# A minibinder for a bacterial C_GCAxxG_C_C family protein

Target sequence: MQNPKIQAAFKKAFTLYEGKETPHRSCGICLAETFNLETKPYQSLRKGGITGEGQCGAIKAGELVLGEIFGDPSPTGKVTQKLQKAILRFNELYKQELDFGNSESIICNSLTGQFAEFHSTERHSFCTNLASGVAKIIAQILDEFGEDFEIKPIK

Starting binder sequence: QKISREKANEFFDYFLEVVKDSEEAVKLFKEMLEKYIKKGEDKPAEFLAYMATWFHEDGYISEEQYLRIFDFVKKLLQ

The predicted pose of the binder on its target:
């Protein structure tokens, strides 16, 4: 039986990005809020690093969330074994489980450029699924690693 | 959720009132509304929520205006 927190992470991120039940959170911000992290540092991940030229902000945010949870708190610390394993697992899972449509890369402009219009329900739904899919993958990794985590209600 | 045509028009007028001081924003909203009608979709609250999100992201409306539009849309659904 799947840990119910995994589906809760998916649903929270879906709700946050979709912007129907609560105001919209952009991709990186959505991931940070899902895992109860400060959202301000994630502002620069919007639209593939603001310009669309960077990687999908949800995927980059997933890396940052894992760094926050598993990284050494010392700035002179080494890569922890858990962080290394979590990143390798994340890279495996997102390539297997996320649907990139016709895009051959995770660059935001490539992912969103497959749609005729950026401001469309189709693109919005596509990015909603990317963000919620990343949240689900992070929660899966936390569960596999035996990490206790909480999915708090949306404020 | 479905709402009456009268309620839907009330909400479209509300959005237009919020953006009325920007000729560009009014033009863009009308163009997107025309496309929405042409598709034949009957989800006006969803359309307004997405429009508010996109207009806020593009800088046509402030966060305060965005949240007021969002609260207005939420009242439709209740």

The site on this bacterial protein has two main stretches. The target's Glu18 to His24 is mostly loop and faces binder helices 3 and 4. The target's Glu117 to Ser125 runs from a loop into a helix and faces binder helices 2 and 3.

All structures and outcomes here are computed predictions, with no experiment behind them. Each design is made from and compared with the reference, the best design so far, which is initially the starting binder.

## The two target loops

The binder's Glu57 to Leu with Phe70 to Leu gives a design that roughly matches the reference in predicted binding. Glu57 hydrogen bonds to the target's His24, whereas Leu57 only grazes His24 and Arg46. Phe70 lies along the target's Lys20 to Pro23, while the smaller Leu70 packs against Pro23 alone. The binder also shifts, bringing its Ala49 against the target's Lys20, so new contacts may offset the losses. Neither mutation is kept.

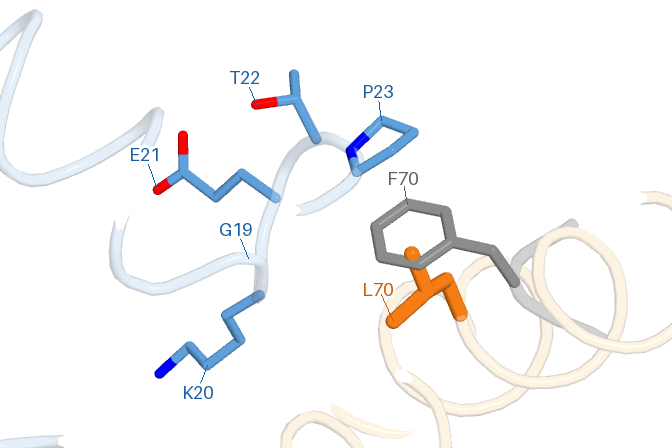
Phe70 to Leu beside the target's Gly19 to Pro23, with the old side chain in gray, the new one in orange and target residues in blue. The close-ups each come from a single predicted structure, whose polar contacts are dashed; a bond that most other predictions lack is treated as absent in the text.

Once the binder's Asp58 is changed to Asn, it is predicted to bind more loosely. Asp58 packs against the target's His119 and hydrogen bonds to it. Asn is almost the same size but uncharged, which suggests that the carboxylate matters. The model cannot place this variant reliably, so its contacts are unknown.

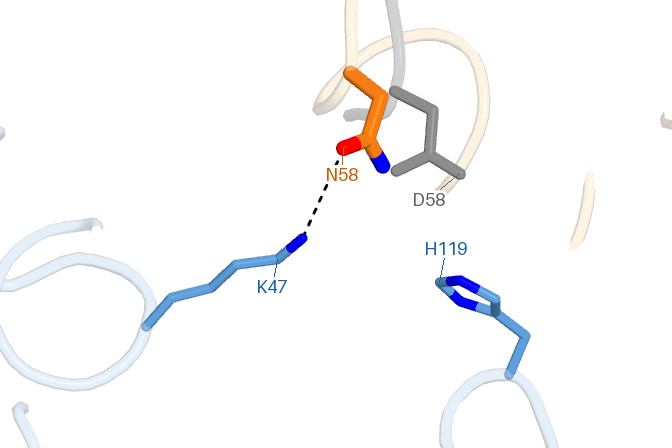
Asp58 to Asn, with the target's Lys47 and His119.

If the binder's Trp54 to Gln and Asp58 to Tyr are made together, binding is likely to be much poorer. Trp54 rests on the target's His119 and Ser120 and hydrogen bonds to His124. The pair removes both this broad ring and the carboxylate beside His119. No dependable binding arrangement emerges, and the loss cannot be divided between the mutations.

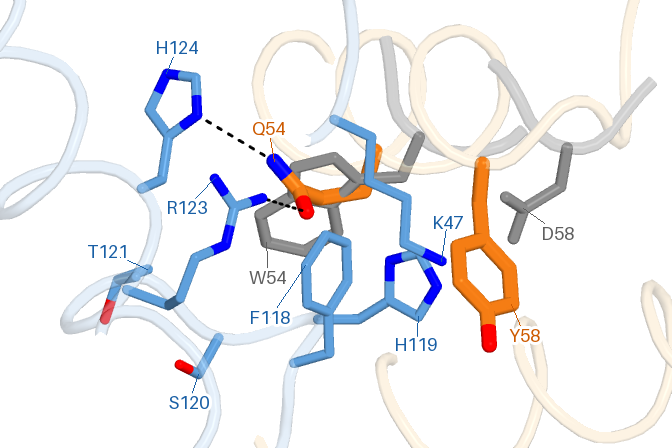
Trp54 to Gln and Asp58 to Tyr, with target residues including His119, Ser120 and His124.

With the binder's Leu28 changed to Phe, the predicted interaction is far stronger than in the reference. Leu28, on helix 2, makes no lasting contact, but Phe28 packs against the target's His119. The longer, flat side chain probably covers histidine surface that Leu cannot reach. The binder's Tyr50 also leaves the target's Lys20 to pack against and hydrogen bond to Glu18, although the binder's Glu46 now sits near that same acid. This design becomes the reference.

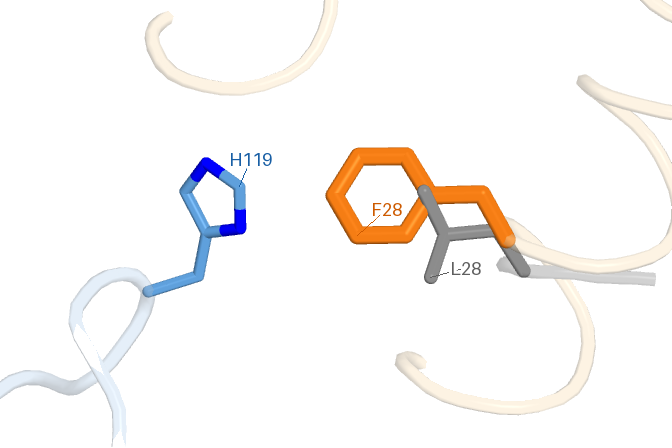
Leu28 to Phe, with the target's His119.

## The aromatic face of helices 3 and 4

Set against the reference, the binder's Phe70 to Trp variant is far inferior in predicted binding. Trp70 keeps the helix 4 contacts with the target's Lys20 to Pro23 and adds Gly19, while the binder's Tyr50 moves from the target's Glu18 back to Lys20. The larger ring touches more of the loop but may fit too tightly for the rest of the binder to seat well.

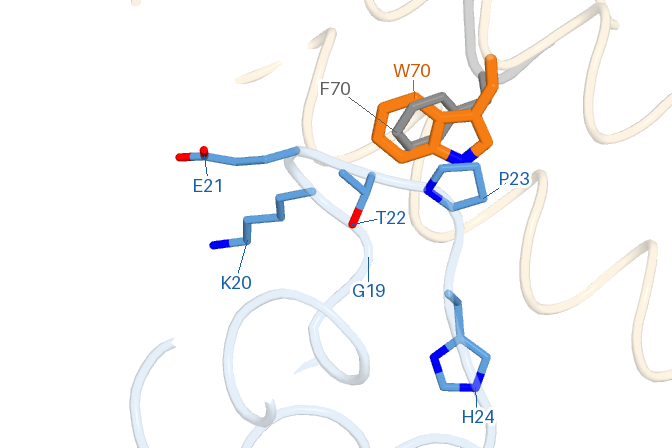
Phe70 to Trp, with the target's Gly19 to His24.

For the binder's Asp58 to Glu with Phe70 to Tyr, the predicted call is much worse. Glu58 keeps the hydrogen bond to the target's His119 and adds packing there. Tyr70 retains the Phe contacts and adds hydrogen bonds to the target backbone from Lys20 to Thr22. The binder's Tyr50, however, loses the target's Glu18. Both side chains are longer and may displace the binder, but the local contacts do not explain the drop.

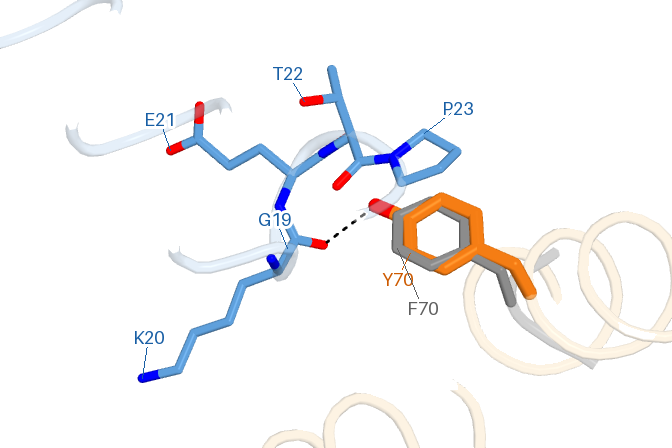
Phe70 to Tyr, with the target's Gly19 to Pro23.

The binder's Trp54 to Ser design falls far short of the reference in predicted binding. Its placement on the target is uncertain, so no new contacts can be described. Ser is presumably too small to span the target's His119, Ser120 and His124 as Trp does.

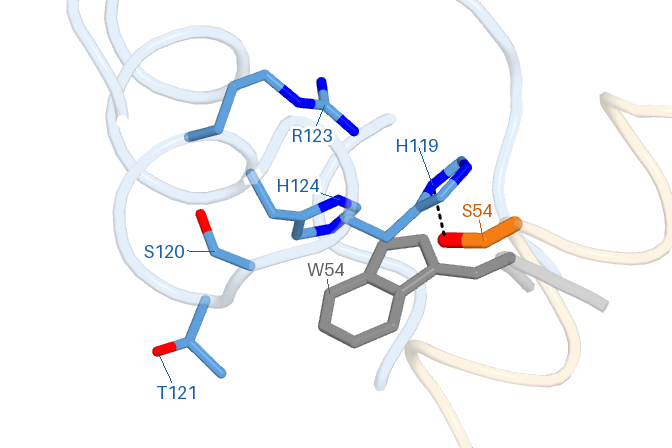
Trp54 to Ser, with target residues including His119, Ser120 and His124.

Once the binder's Trp54 is changed to Tyr, it is expected to bind much more loosely. Tyr54 still packs against the target's His119, but trades packing on Ser120 for a hydrogen bond to its backbone and loses the bond to His124. The binder's Tyr50 also lets go of the target's Glu18. An aromatic ring alone seems insufficient here, where the shape and NH group of Trp probably both count.

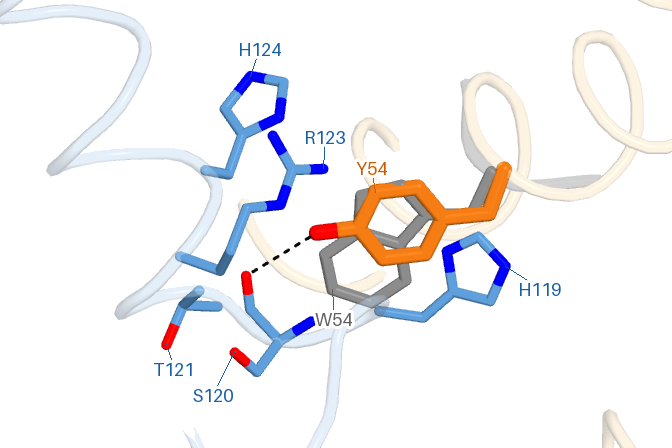
Trp54 to Tyr, with the target's His119, Ser120, Thr121, Arg123 and His124.

If the binder's Glu57 to Tyr and Tyr66 to Phe are combined, binding is likely to be far poorer. Glu57 packs against and hydrogen bonds to the target's His24, whereas Tyr57 lies against Phe118 and His119. Phe66 stays on the target's Pro23 but lacks the hydroxyl that bonds to the His24 backbone. Losing both polar links to His24 is a plausible cause, though neither mutation is tested alone.

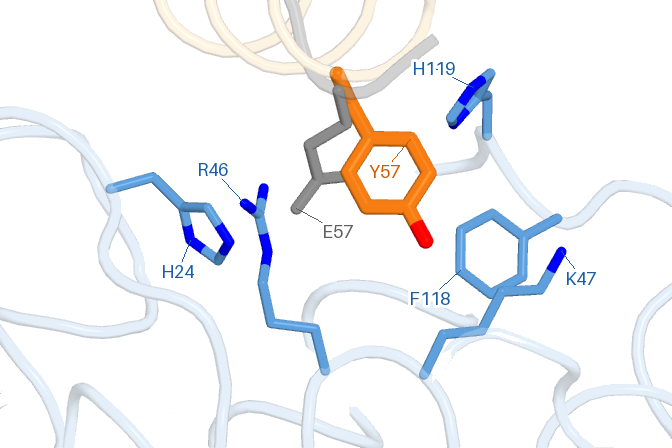
Glu57 to Tyr, with target residues including His24, Phe118 and His119.

## Helix 2 and the early turns of helix 3

With the binder's Phe28 changed to Asp, the predicted interaction is weaker than in the reference. Asp28 has no sustained contact with the target, and the binder's Met32 packs against the target's His119 instead. Like the original Leu, Asp apparently lacks the reach and flat surface that Phe offers the histidine.

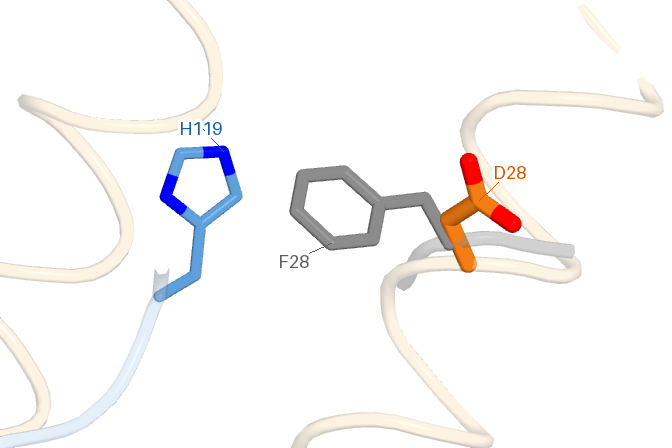
Phe28 to Asp, with the target's His119.

Compared with the reference, the binder carrying Glu46 to Phe and Trp54 to Gln is far inferior in predicted binding. The first mutation removes a negative charge near the target's Glu18, and the second removes the ring serving His119, Ser120 and His124. The model settles on no reliable complex. Given the Ser and Tyr results, losing Trp54 could be enough to explain this, leaving the effect of Phe46 unknown.

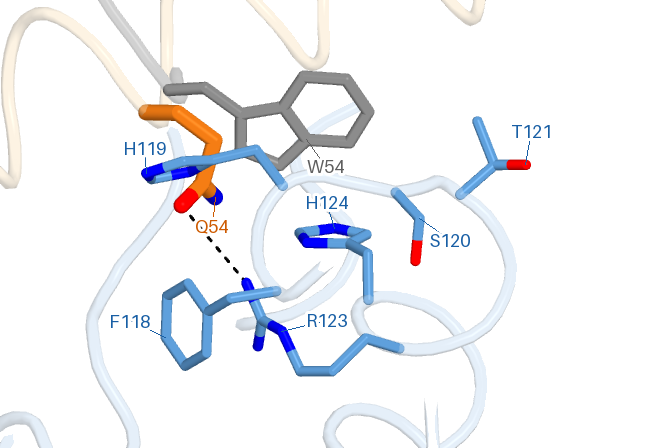
Trp54 to Gln, with target residues including His119, Ser120 and His124.

For the binder's Ala49 to Ile, the predicted call is no appreciable difference, and Ala stays. Both side chains only brush the target's Gly19 and Lys20, so the branched bulk adds little contact. The binder's Tyr50 switches from the target's Glu18 to Lys20 here too, which suggests that this switch alone does not explain the large losses in other designs.

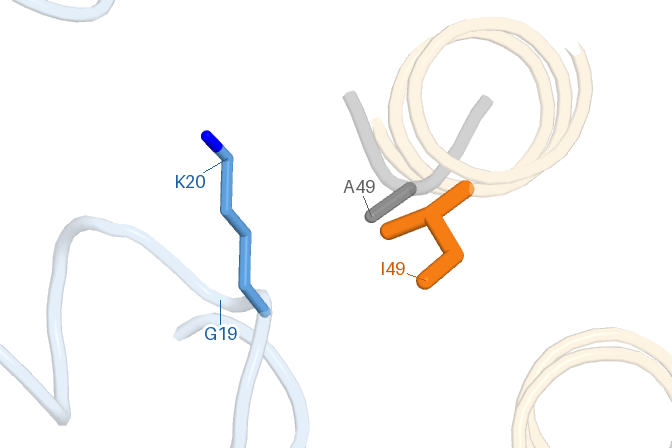
Ala49 to Ile, with the target's Gly19 and Lys20.

The binder's Lys35 to Gly design is predicted to underperform the reference by a wide margin. Lys35 forms a salt bridge with the target's Glu117 and a hydrogen bond to the His119 backbone. Gly35 keeps neither, and the binder's Tyr50 loses its hydrogen bond to the target's Glu18. This position probably needs a side chain that reaches the target, and Gly may also loosen helix 2.

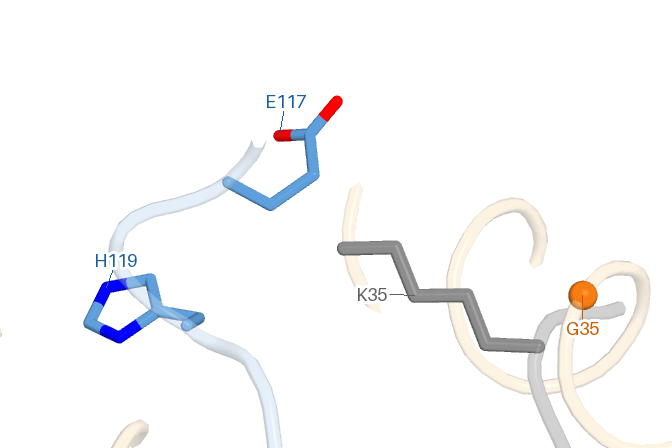
Lys35 to Gly, with the target's Glu117 and His119.

Once the binder's Tyr50 is changed to His, the modelled hold on the target is looser. Tyr50 bridges both stretches of the site, hydrogen bonding to the target's Glu18 and packing against Glu18, Thr121 and His124. His50 keeps only His124, probably because the smaller ring cannot span the gap. The binder's Glu41 also comes near the like-charged Glu122 of the target.

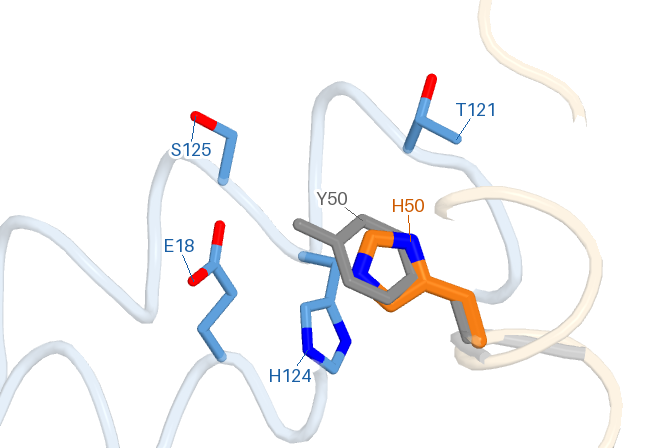
Tyr50 to His, with the target's Glu18, Thr121, His124 and Ser125.

If the binder's Ala49 is changed to Phe, binding is likely to be better. Phe49 packs against the target's Lys20, which Ala and Ile only skim, and the binder's Thr53 gains contact with the target's His124. Lysine has a long hydrocarbon stem, and a ring can plausibly lie along it where shorter side chains fall short. This design becomes the reference, carrying Phe28 and Phe49.

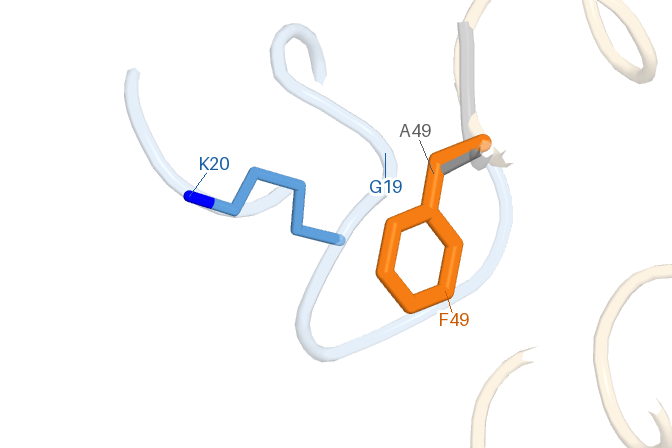
Ala49 to Phe, with the target's Gly19 and Lys20.

## The binder's body and the edges of the interface

With the binder's Phe70 changed to Trp in this background, the predicted interaction is much weaker than in the reference. Trp70 hydrogen bonds to the target's Gly19 backbone and gains Glu21, but gives up packing on Lys20. Across the interface, the binder's Phe28 and Lys35 lose the target's His119, and Tyr50 moves toward His119, Ser120 and Arg123. Again, the extra bulk seems to unsettle distant contacts.

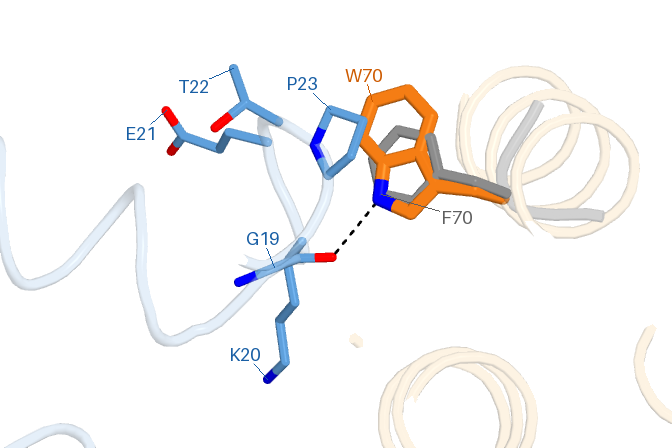
Phe70 to Trp, with the target's Gly19 to Pro23.

Set against the reference, the binder's Phe11 to Met variant is far inferior in predicted binding. Neither residue at this helix 1 position makes a lasting target contact. Even so, the binder's Phe28 and Lys35 lose the target's His119, and Tyr50 stops packing on the target's Glu18. The effect appears indirect, perhaps because Phe11 supports the helices that form the binding face.

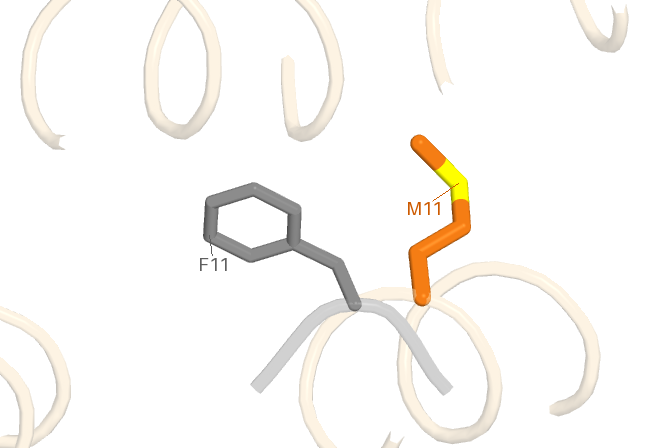
Phe11 to Met, with no target residue close enough to be drawn.

For the binder's Tyr60 to Leu, the predicted call is much worse. This loop position, just after helix 3, has no persistent target contact with either side chain. Yet the binder loses its Lys35 bond to the target's His119, its Phe49 packing on Lys20 and its Tyr50 packing on Glu18. Tyr60 may brace the fold, though the contacts do not show how.

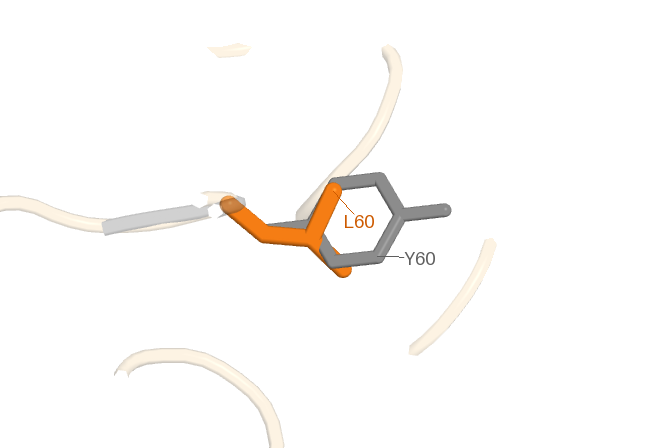
Tyr60 to Leu, with no target residue near enough to appear.

The binder's Lys35 to Tyr with Thr53 to Ala outperforms the reference in predicted binding. Tyr35 replaces the salt bridge and backbone hydrogen bond with packing against the target's Glu117 and Ser120. Ala53 keeps the target's His24 but loses His124. Elsewhere, the binder's Met32 gains the target's His119, and Glu57 stops packing on His24. Unlike Gly, Tyr still reaches the target, so a charge at position 35 seems dispensable here. Neither mutation can be credited separately, and both are kept.

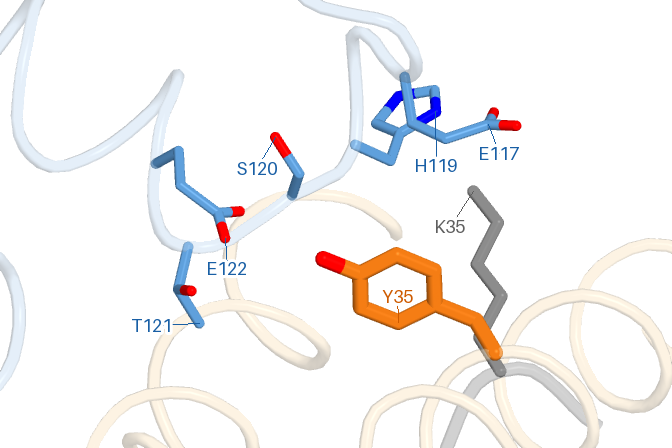
Lys35 to Tyr, with target residues including Glu117, His119 and Ser120.

## The resulting binder

The best design overall carries Leu28 to Phe, Lys35 to Tyr, Ala49 to Phe and Thr53 to Ala. Its interface is modelled with confidence, and its predicted binding is far better than that of the starting binder.

Final binder sequence: QKISREKANEFFDYFLEVVKDSEEAVKFFKEMLEYYIKKGEDKPAEFLFYMAAWFHEDGYISEEQYLRIFDFVKKLLQ

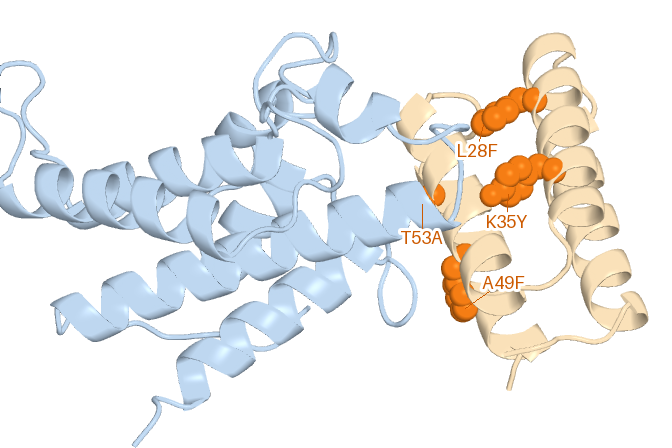
The final complex, with the target in pale blue, the binder in pale orange and side chains that differ from the start as orange spheres.

## What the target wants from a binder

Around the target's His119, the predictions favor broad rings and a short acid: binder Phe28 for packing, Trp54 to cover His119 and Ser120 and bond to His124, and Asp58 as a hydrogen bond partner. Binder position 35 appears to need a long side chain reaching the target's Glu117, with Tyr favored when paired with Ala53.

Along the target's Glu18 to His24, they favor binder Phe49 against Lys20, Tyr50 bridging from Glu18 to Thr121 and His124, and Phe70 along the loop. The best design also keeps binder Tyr66 on the target's Pro23 and His24 backbone. Its Lys39, Glu46 and Glu57 form salt bridges with the target's Glu122, Lys20 and Arg46, respectively, though none is tested alone.

The predictions argue against replacing the binder's Trp54, enlarging Phe70, neutralizing Asp58, or shortening the side chains at 28, 35 and 50. They also favor keeping the binder's Phe11 and Tyr60, which seem to matter without holding the target directly. Added hydrogen bonds or bulk appear useful only when the rest of the interface stays seated.